# Interface variants of a minibinder against an Aeromonas peptidase-domain protein

A lone histidine sat midway along the C-terminal strand that formed the centre of the binding site on the target, an Aeromonas peptidase S24/S26A/S26B/S26C domain-containing protein. Leucine-rich helices and charged loops flanked this strand. All structures and binding effects were computed, and none was measured.

Target sequence: MNQPKGRYLNDLAAALGVSVDWLLTGKEEGSMGVSEPPLPGYRNVEPAVIPQGGRVPILSYVQAGNWREICEQATGFDGNVEYVTASVDIGPRGFGLWLRGNSMTPQFNEGDLVIVDPDEQPRPGDFVVAKNGSEEATFKKYRPRGIDENGQEVFELVPLNDDYPPMHSDRQHIEIIGVMVEHRIFRKR

Starting minibinder, 89 residues: DDFELKEKEINGEKFRYFRSETPPDISSYIDRELNKRGFDYEFIAPNRPKKDENGKELKPYILISIPPEYSDEKAEEIKEVIREVLREH

Modelled complex:
């Protein structure tokens, strides 16, 4: 799913290899200087490691659910991958995801974008992309519940929408793919 | 922090936006109220604090980009919504 043309600030940042914050301020506040932006029209089919400047691929839910394996294979994307530049520091396996469904309303709505870092460790109350037995990833709130008798971490994946049930790590295998580090919202009439 | 409408020109295109130091739990209320009132905007909410070169965490913030064709009066309406939410929370 592509966003309308009116979202070009993200596209411009991605094309230049810089954060949106850098575009708006000239440098990230309190951070080291930004990398030199790439030339306009910079494109590649490089491995799924982000270029300098925090640029990340936007994935489908199936790709997100298999992201570890995709990164380990170090294969490039075909020419149809959309990119976004994170406004925060992000690891080399960072990715974006266009949200679908209503399980995380009212805070997260269909058509919002989240940027996810697989290298972050989840903390209580973080929002995570995770996979269970399904081919597709899911996006939920992380709620730790302690450690079981075998020393395994127990947690819940909690929808913010009360009409949806939580998932429990002690009732099914759940793999946490990554932690949301940025949320973007696009409101257009 | 004082938030005022900012403008920047990049590659001949004008961007108009607010940068507001806002706790993450407050930012969703700003989005909901702006959306309820029918404004167009782009909203960016980092969920991890940025750090300076010394490792010190920066204050949390949001960026709200508005259409450059909005009048100054309409931009002021948006500013007032942000101010109202911040006062209420």
């Amino acid at each position: 799913m592509n966003q309308p043309k009116g979202r070009y600030l993200n596209d411009l940042a991605a094309a230049l290899g810089v954060s949106v914050d850098w575009l708006l301020t000239g440098k990230e506040e309190g951070s080291m200087g930004v990398s030199e932006p790439p030339l306009p029209g910079y494109r590649n089919v490089e491995p799924a490691v982000i270029p300098q400047g925090g640029r990340v691929p936007i994935l489908s839910y199936v790709q997100a659910g298999n992201w570890r394996e995709i990164c380990e294979q170090a294969t490039g994307f075909d020419g149809n991958v959309e990119y976004v530049t994170a406004s925060v520091d992000i690891g080399p396996r960072g990715f974006g995801l266009w949200l679908r469904g209503n399980s995380m309303t009212p805070q997260f709505n269909e058509g919002d974008l989240v940027i996810v870092d697989p290298d972050e460790q989840p903390r209580p109350g973080d929002f995570v992309v995770a996979k269970n037995g399904s081919e597709e990833a899911t996006f939920k709130k992380y709620r730790p519940r302690g450690i079981d008798e075998n020393g395994q971490e127990v947690f819940e994946l909690v929808p913010l929408n009360d009409d949806y049930p939580p998932m429990h790590s002690d009732r099914q295998h759940i793999e946490i793919i990554g932690v949301m580090v940025e949320h973007r919202i696009f409101r257009k009439r | 922090d004082d938030f005022e409408l900012k403008e920047k020109e990049i590659n001949g295109e004008k961007f108009r936006y607010f940068r507001s130091e806002t706790p993450p739990d407050i930012s969703s209320y700003i989005d909901r109220e702006l959306n309820k009132r029918g404004f167009d905007y782009e909203f960016i909410a980092p969920n991890r604090p940025k750090k300076d070169e010394n490792g010190k965490e920066l204050k949390p913030y949001i960026l709200i980009s508005i259409p450059p064709e909005y009048s100054d009066e309409k931009a002021e309406e948006i500013k007032e919504v942000i101010r109202e939410v911040l006062r209420e929370h």

Initially, binder Tyr41, Phe43, Ala45 and Asn47 paired through their backbones with target Arg187, Ile185, His183 and Val181, respectively. Each step modified the current lead, the best design up to that point.

## Step 1

Ile10Tyr, in the binder's first strand, was predicted to diminish binding sharply and was discarded. Isoleucine had rested against target Leu23. The variant could not be placed reliably, so crowding by the larger ring remained only a possible cause.

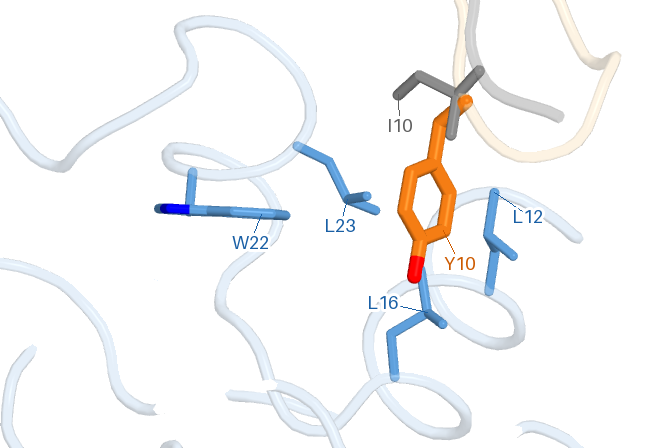
Ile10Tyr overlaid on the earlier pose, with the old side chain gray, the new one orange, and target Leu12, Leu16, Trp22 and Leu23 blue. In every panel, a dashed line is a polar contact in that particular model; only those that persist from model to model count as bonds in the text.

## Step 2

The loop replacement Glu53Lys was predicted to boost binding and gave the new current lead. The binder shifted, but neither side chain held a lasting target contact, leaving the benefit of this charge reversal unexplained.

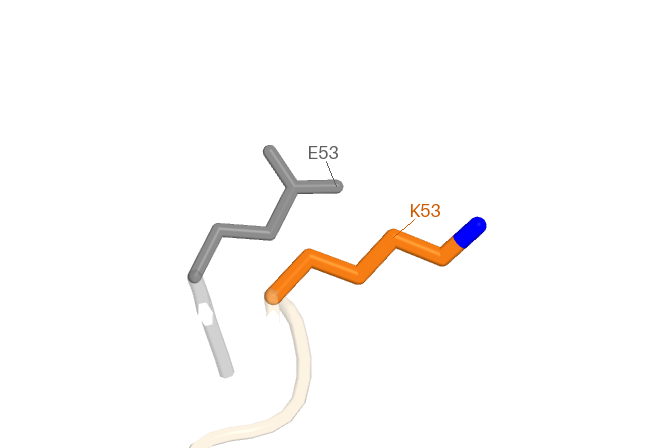
Glu53Lys in the new pose, with no target residue close enough to draw.

## Step 3

Ile44Phe, in the third strand, was predicted to diminish binding greatly and was rejected. Isoleucine had lain against target Glu182 and Arg184, whereas the variant had no dependable placement. The rigid ring may have been too bulky beside the paired strands.

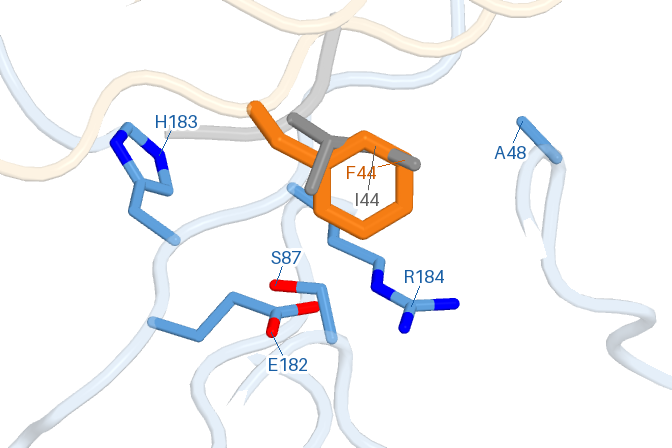
Ile44Phe overlaid on the earlier pose near target Glu182, His183 and Arg184.

## Step 4

Phe43Ile, in the same strand, was predicted to boost binding and was kept. The backbone hydrogen bond to target Ile185 survived, although side-chain packing there lapsed, as did binder Asp31's salt bridge to target Arg187. In the shifted pose, binder Ile10 reached target Leu16, and binder Phe15 met target Tyr8 and Leu12. This packing, or isoleucine's preference for strands, may have outweighed the losses.

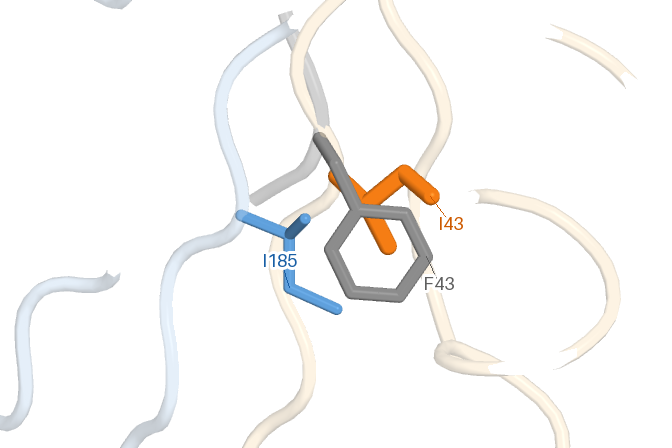
Phe43Ile in the new pose beside target Ile185.

## Step 5

Together, Arg19Gln/Glu42Asp/Ala45Leu/Glu57Asp were predicted to diminish binding severely and were dropped. The shorter acids at strand position 42 and loop position 57 lost salt bridges to target Arg184 and Arg123, respectively. Binder Leu45 added packing against target His183 and Ile185, while position 19 gave up only a marginal contact. No single cause could be isolated.

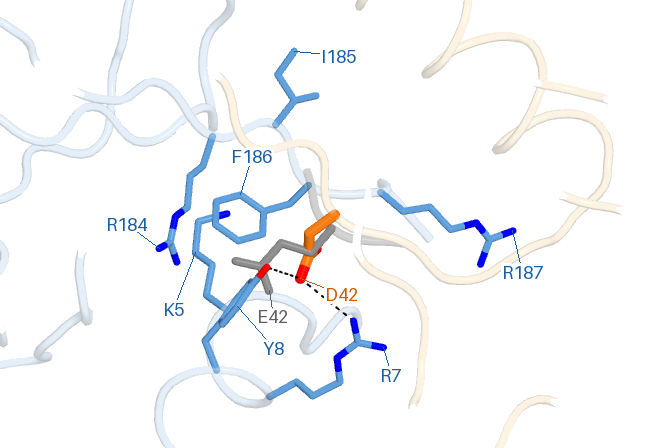
Glu42Asp near target Arg184 and Phe186.

## Step 6

Arg48Leu, in the loop after the third strand, left predicted binding about the same and was not adopted. Arginine's salt bridges to target Glu120 and Asp126 disappeared, and leucine merely grazed target Val88. Relief of repulsion from target Arg123 may have offset the loss.

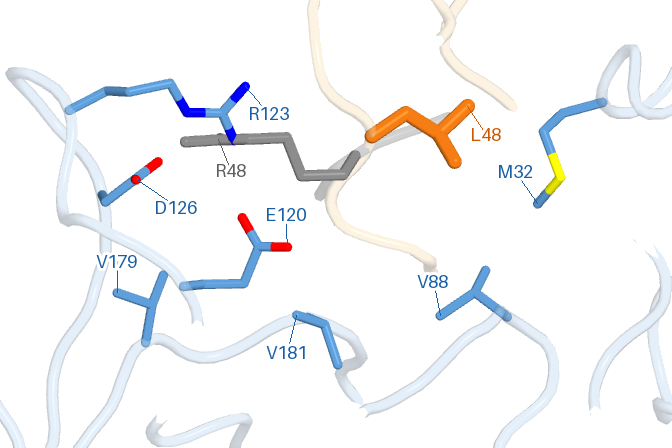
Arg48Leu with target Val88, Glu120, Arg123 and Asp126.

## Step 7

Ile10Tyr, now alongside binder Ile43 and Lys53, was predicted to boost binding and joined the current lead. Isoleucine had touched target Leu12, Leu16 and Leu23, yet tyrosine found no stable partner in the shifted pose. The contacts did not explain the gain, but the contrast with step 1 indicated that the surrounding sequence mattered.

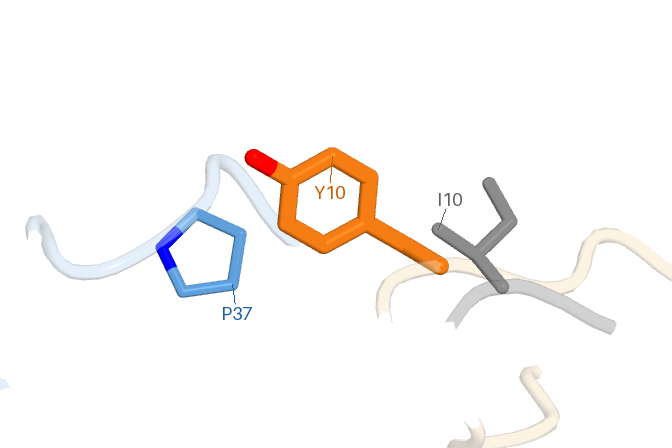
Ile10Tyr in the new pose near target Pro37.

## Step 8

With the loop replacement Lys50Val, predicted binding hardly changed, and the current lead stood. Packing moved from target Val88 to Asp21. Binder Ile43 gained packing against target Ile185 while several polar contacts lapsed elsewhere, suggesting an even trade.

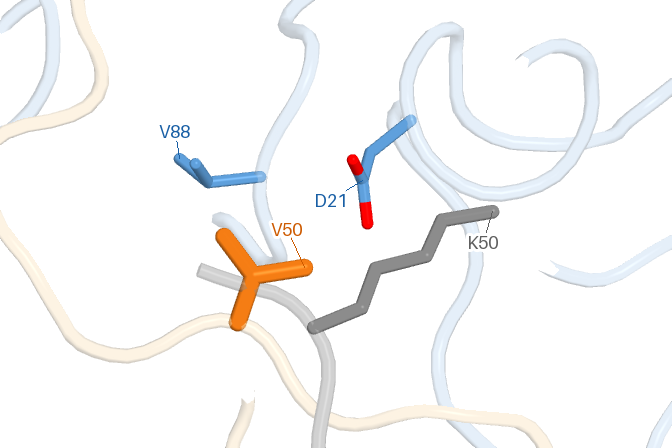
Lys50Val in the new pose with target Asp21 and Val88.

## Step 9

Tyr10Gln/Asp40Leu/Glu42Lys/Glu57His was predicted to diminish binding and was set aside. Removing the acids cost salt bridges to target Arg187, Arg184 and Arg123, and binder Lys42 brought a positive charge near target Arg184. Binder Gln10 made only glancing contacts. Poorer charge matching was a plausible cause, although the replacements were not separated.

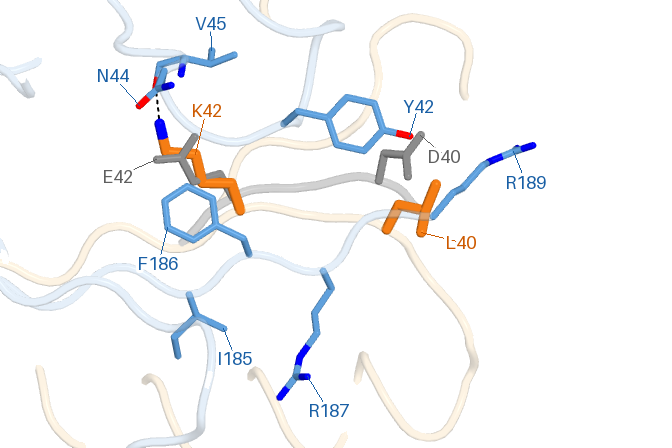
Glu42Lys and Asp40Leu near target Val45, Phe186, Arg187 and Arg189.

## Step 10

The combination Ser20Val/Tyr29Leu/Asn35Asp/Lys50Val was predicted to boost binding and was carried forward. In the binder's first helix, Asp35 formed a salt bridge with target Arg189, and Asp31 regained its bridge to target Arg187, although binder Asp40 and Glu42 lost theirs. Binder Val50 met target Asp21, while Val20 and Leu29 of the binder made no persistent target contact. An acid appeared to suit the target's basic tail, but the gain belonged to the whole set.

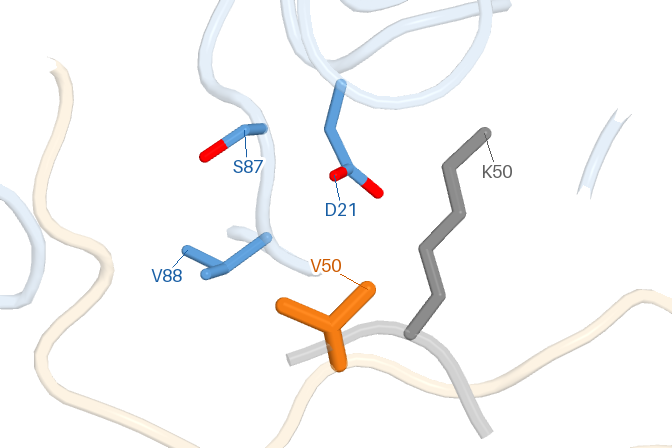
Lys50Val in the new pose with target Asp21, Ser87 and Val88.

## Step 11

Ile44Val/Ala45Gly/Pro46Phe/Asn47Lys, spanning the end of the third strand, was predicted to diminish binding greatly and was rejected. Binder Val44 fell short of target Val20, although backbone pairing persisted and binder Phe46 and Lys47 added packing. Introducing glycine and removing proline may together have loosened the segment.

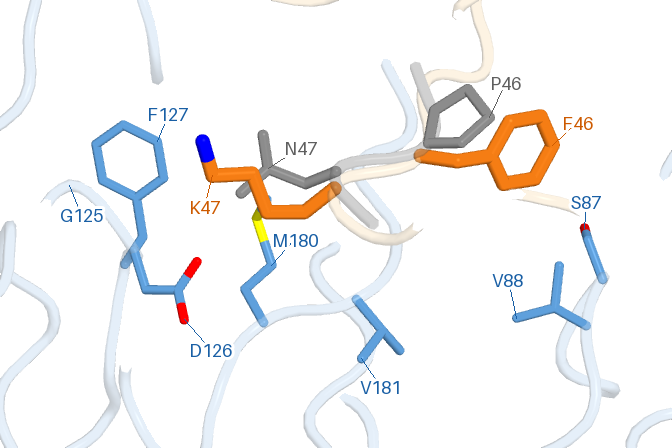
Asn47Lys and Pro46Phe with target Val88, Phe127, Met180 and Val181.

## Step 12

Predicted binding was essentially unchanged by Asp40Asn, just before the third strand, and the replacement was not retained. The amide preserved the hydrogen bond to the backbone of target Arg189 and contact with target Lys188, suggesting that charge was dispensable here.

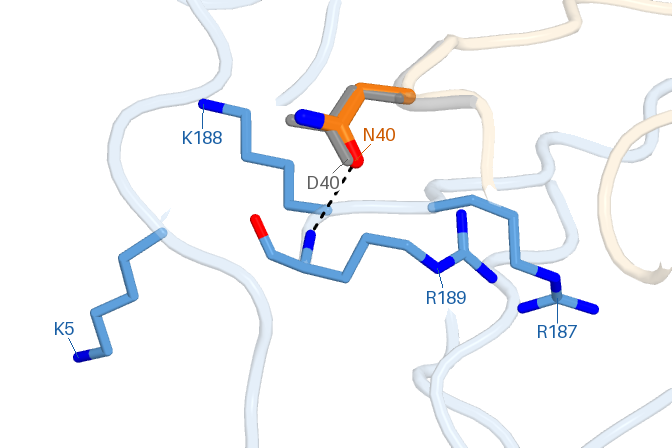
Asp40Asn beside target Lys188 and Arg189.

## Step 13

Asp40Glu made little difference to predicted binding, so aspartate stayed. The longer acid kept the contacts with target Lys188 and Arg189 and added a hydrogen bond to target Tyr8, without evident benefit.

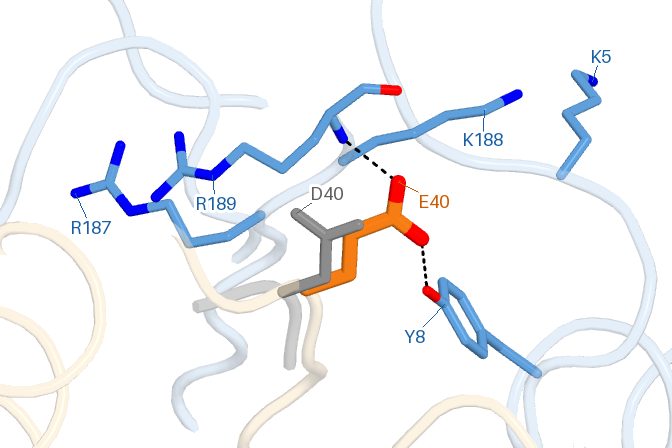
Asp40Glu with target Tyr8, Lys188 and Arg189.

## Step 14

Arg48Tyr was predicted to diminish binding and was discarded. The ring lay against target Glu120, Arg123, Val179 and Val181, but the salt bridges vanished. Because leucine had shed those bridges without penalty in an earlier design, ring bulk seemed the likelier cause: the pose moved, and binder Asn47 lost packing against target Val181.

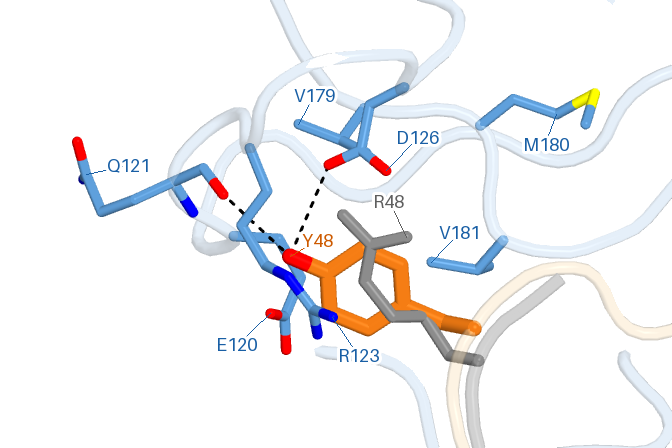
Arg48Tyr among target Glu120, Arg123, Asp126 and Val181.

## Step 15

At the end of the third strand, Pro46Thr was predicted to diminish binding sharply and was dropped. Proline had only brushed the target, whereas threonine settled against target Val88. However, binder Ile44 lost contact with target Val20, suggesting that proline's constrained backbone helped position its neighbours.

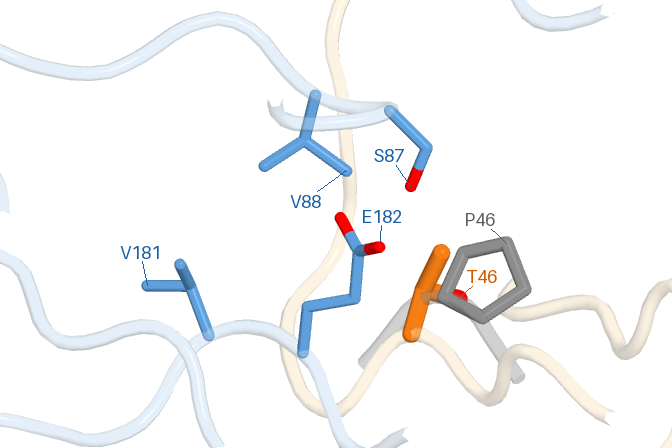
Pro46Thr with target Ser87, Val88, Val181 and Glu182.

## Step 16

Ala45His was predicted to diminish binding severely, and the current lead remained. The backbone bond to target His183 held, but the binder shifted, losing contacts with target Val20, Leu24 and Gln107. The larger side chain probably fitted poorly in the previous orientation.

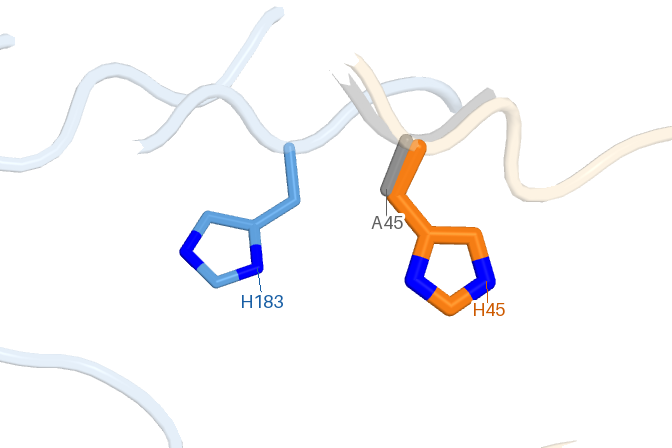
Ala45His beside target His183.

## Step 17

Phe15Met/Arg19Lys/Leu34Arg/Ile44Leu left predicted binding roughly level and was not adopted. Binder Leu44 exchanged target Val20 for Leu9, Ala13 and Ser87, and binder Met15 still touched target Leu12. Binder Arg34 hydrogen-bonded to the backbone of target Phe186 but approached the target's like-charged Lys188, while position 19 lost a faint contact. Gains and losses may have cancelled.

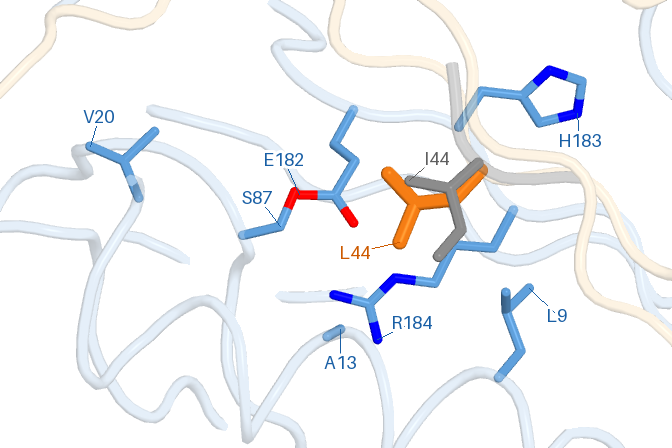
Ile44Leu among target Leu9, Ala13, Val20, Glu182 and Arg184.

## Step 18

Asp40Trp/Tyr41Glu/Val50Thr/Lys53His was predicted to diminish binding greatly and was rejected. Binder position 41 lost both backbone pairing and packing with target Arg187, and position 50 left target Asp21. Although binder Trp40 lay against the basic tail, neighbouring polar bonds to that tail broke. This end of the interface may have frayed, but no individual replacement could be blamed.

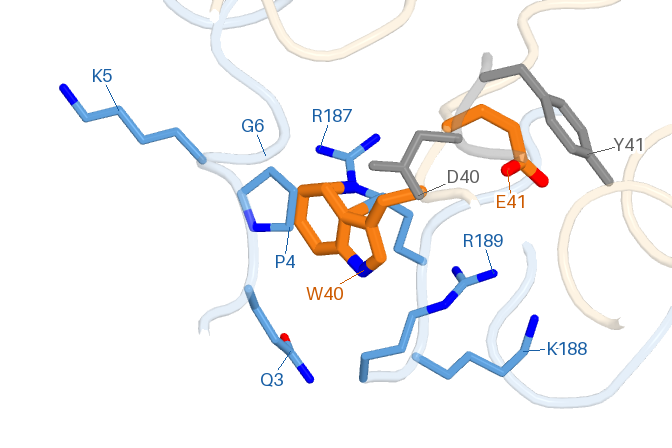
Asp40Trp and Tyr41Glu near target Pro4, Arg187, Lys188 and Arg189.

## The resulting design and the target's preferences

The best design came from step 10 and carried Ile10Tyr/Ser20Val/Tyr29Leu/Asn35Asp/Phe43Ile/Lys50Val/Glu53Lys. It was predicted to bind far better than the start. In its confidently modelled interface, binder Tyr10 now rested against target Leu12 and Leu16.

Final sequence: DDFELKEKEYNGEKFRYFRVETPPDISSLIDRELDKRGFDYEIIAPNRPVKDKNGKELKPYILISIPPEYSDEKAEEIKEVIREVLREH

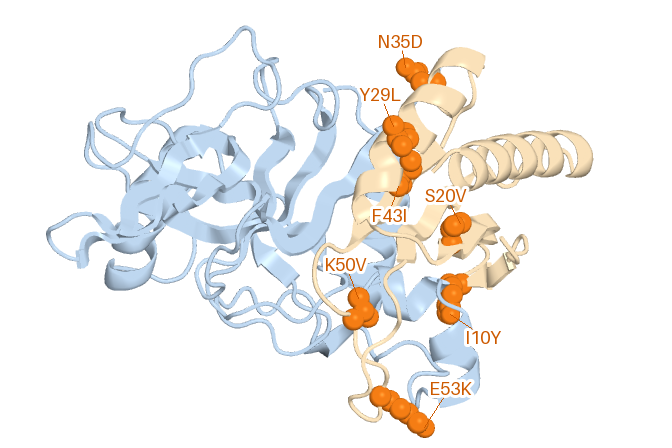
The final complex, with the target pale blue, the binder pale orange and side chains differing from the start as orange spheres.

The predictions favored backbone pairing of binder Tyr41, Ile43, Ala45 and Asn47 along target Val181 to Arg187. This binder segment fared best with isoleucine at 43, an aliphatic residue at 44, a small alanine at 45 and proline at 46. On one flank, binder Tyr10, Phe15, Tyr17 and Leu63 covered the target's helical leucines, although Tyr10 helped only in the later sequence. On the other, the binder acids Asp31 and Asp35 matched target Arg187 and Arg189.

Binder position 40 accepted aspartate, asparagine or glutamate, and position 48 accepted arginine or leucine. The predictions disfavored aromatic rings at 44, 45 and 48, threonine at 46, and combinations that removed acids facing target arginines or broke the strand pairing at 41.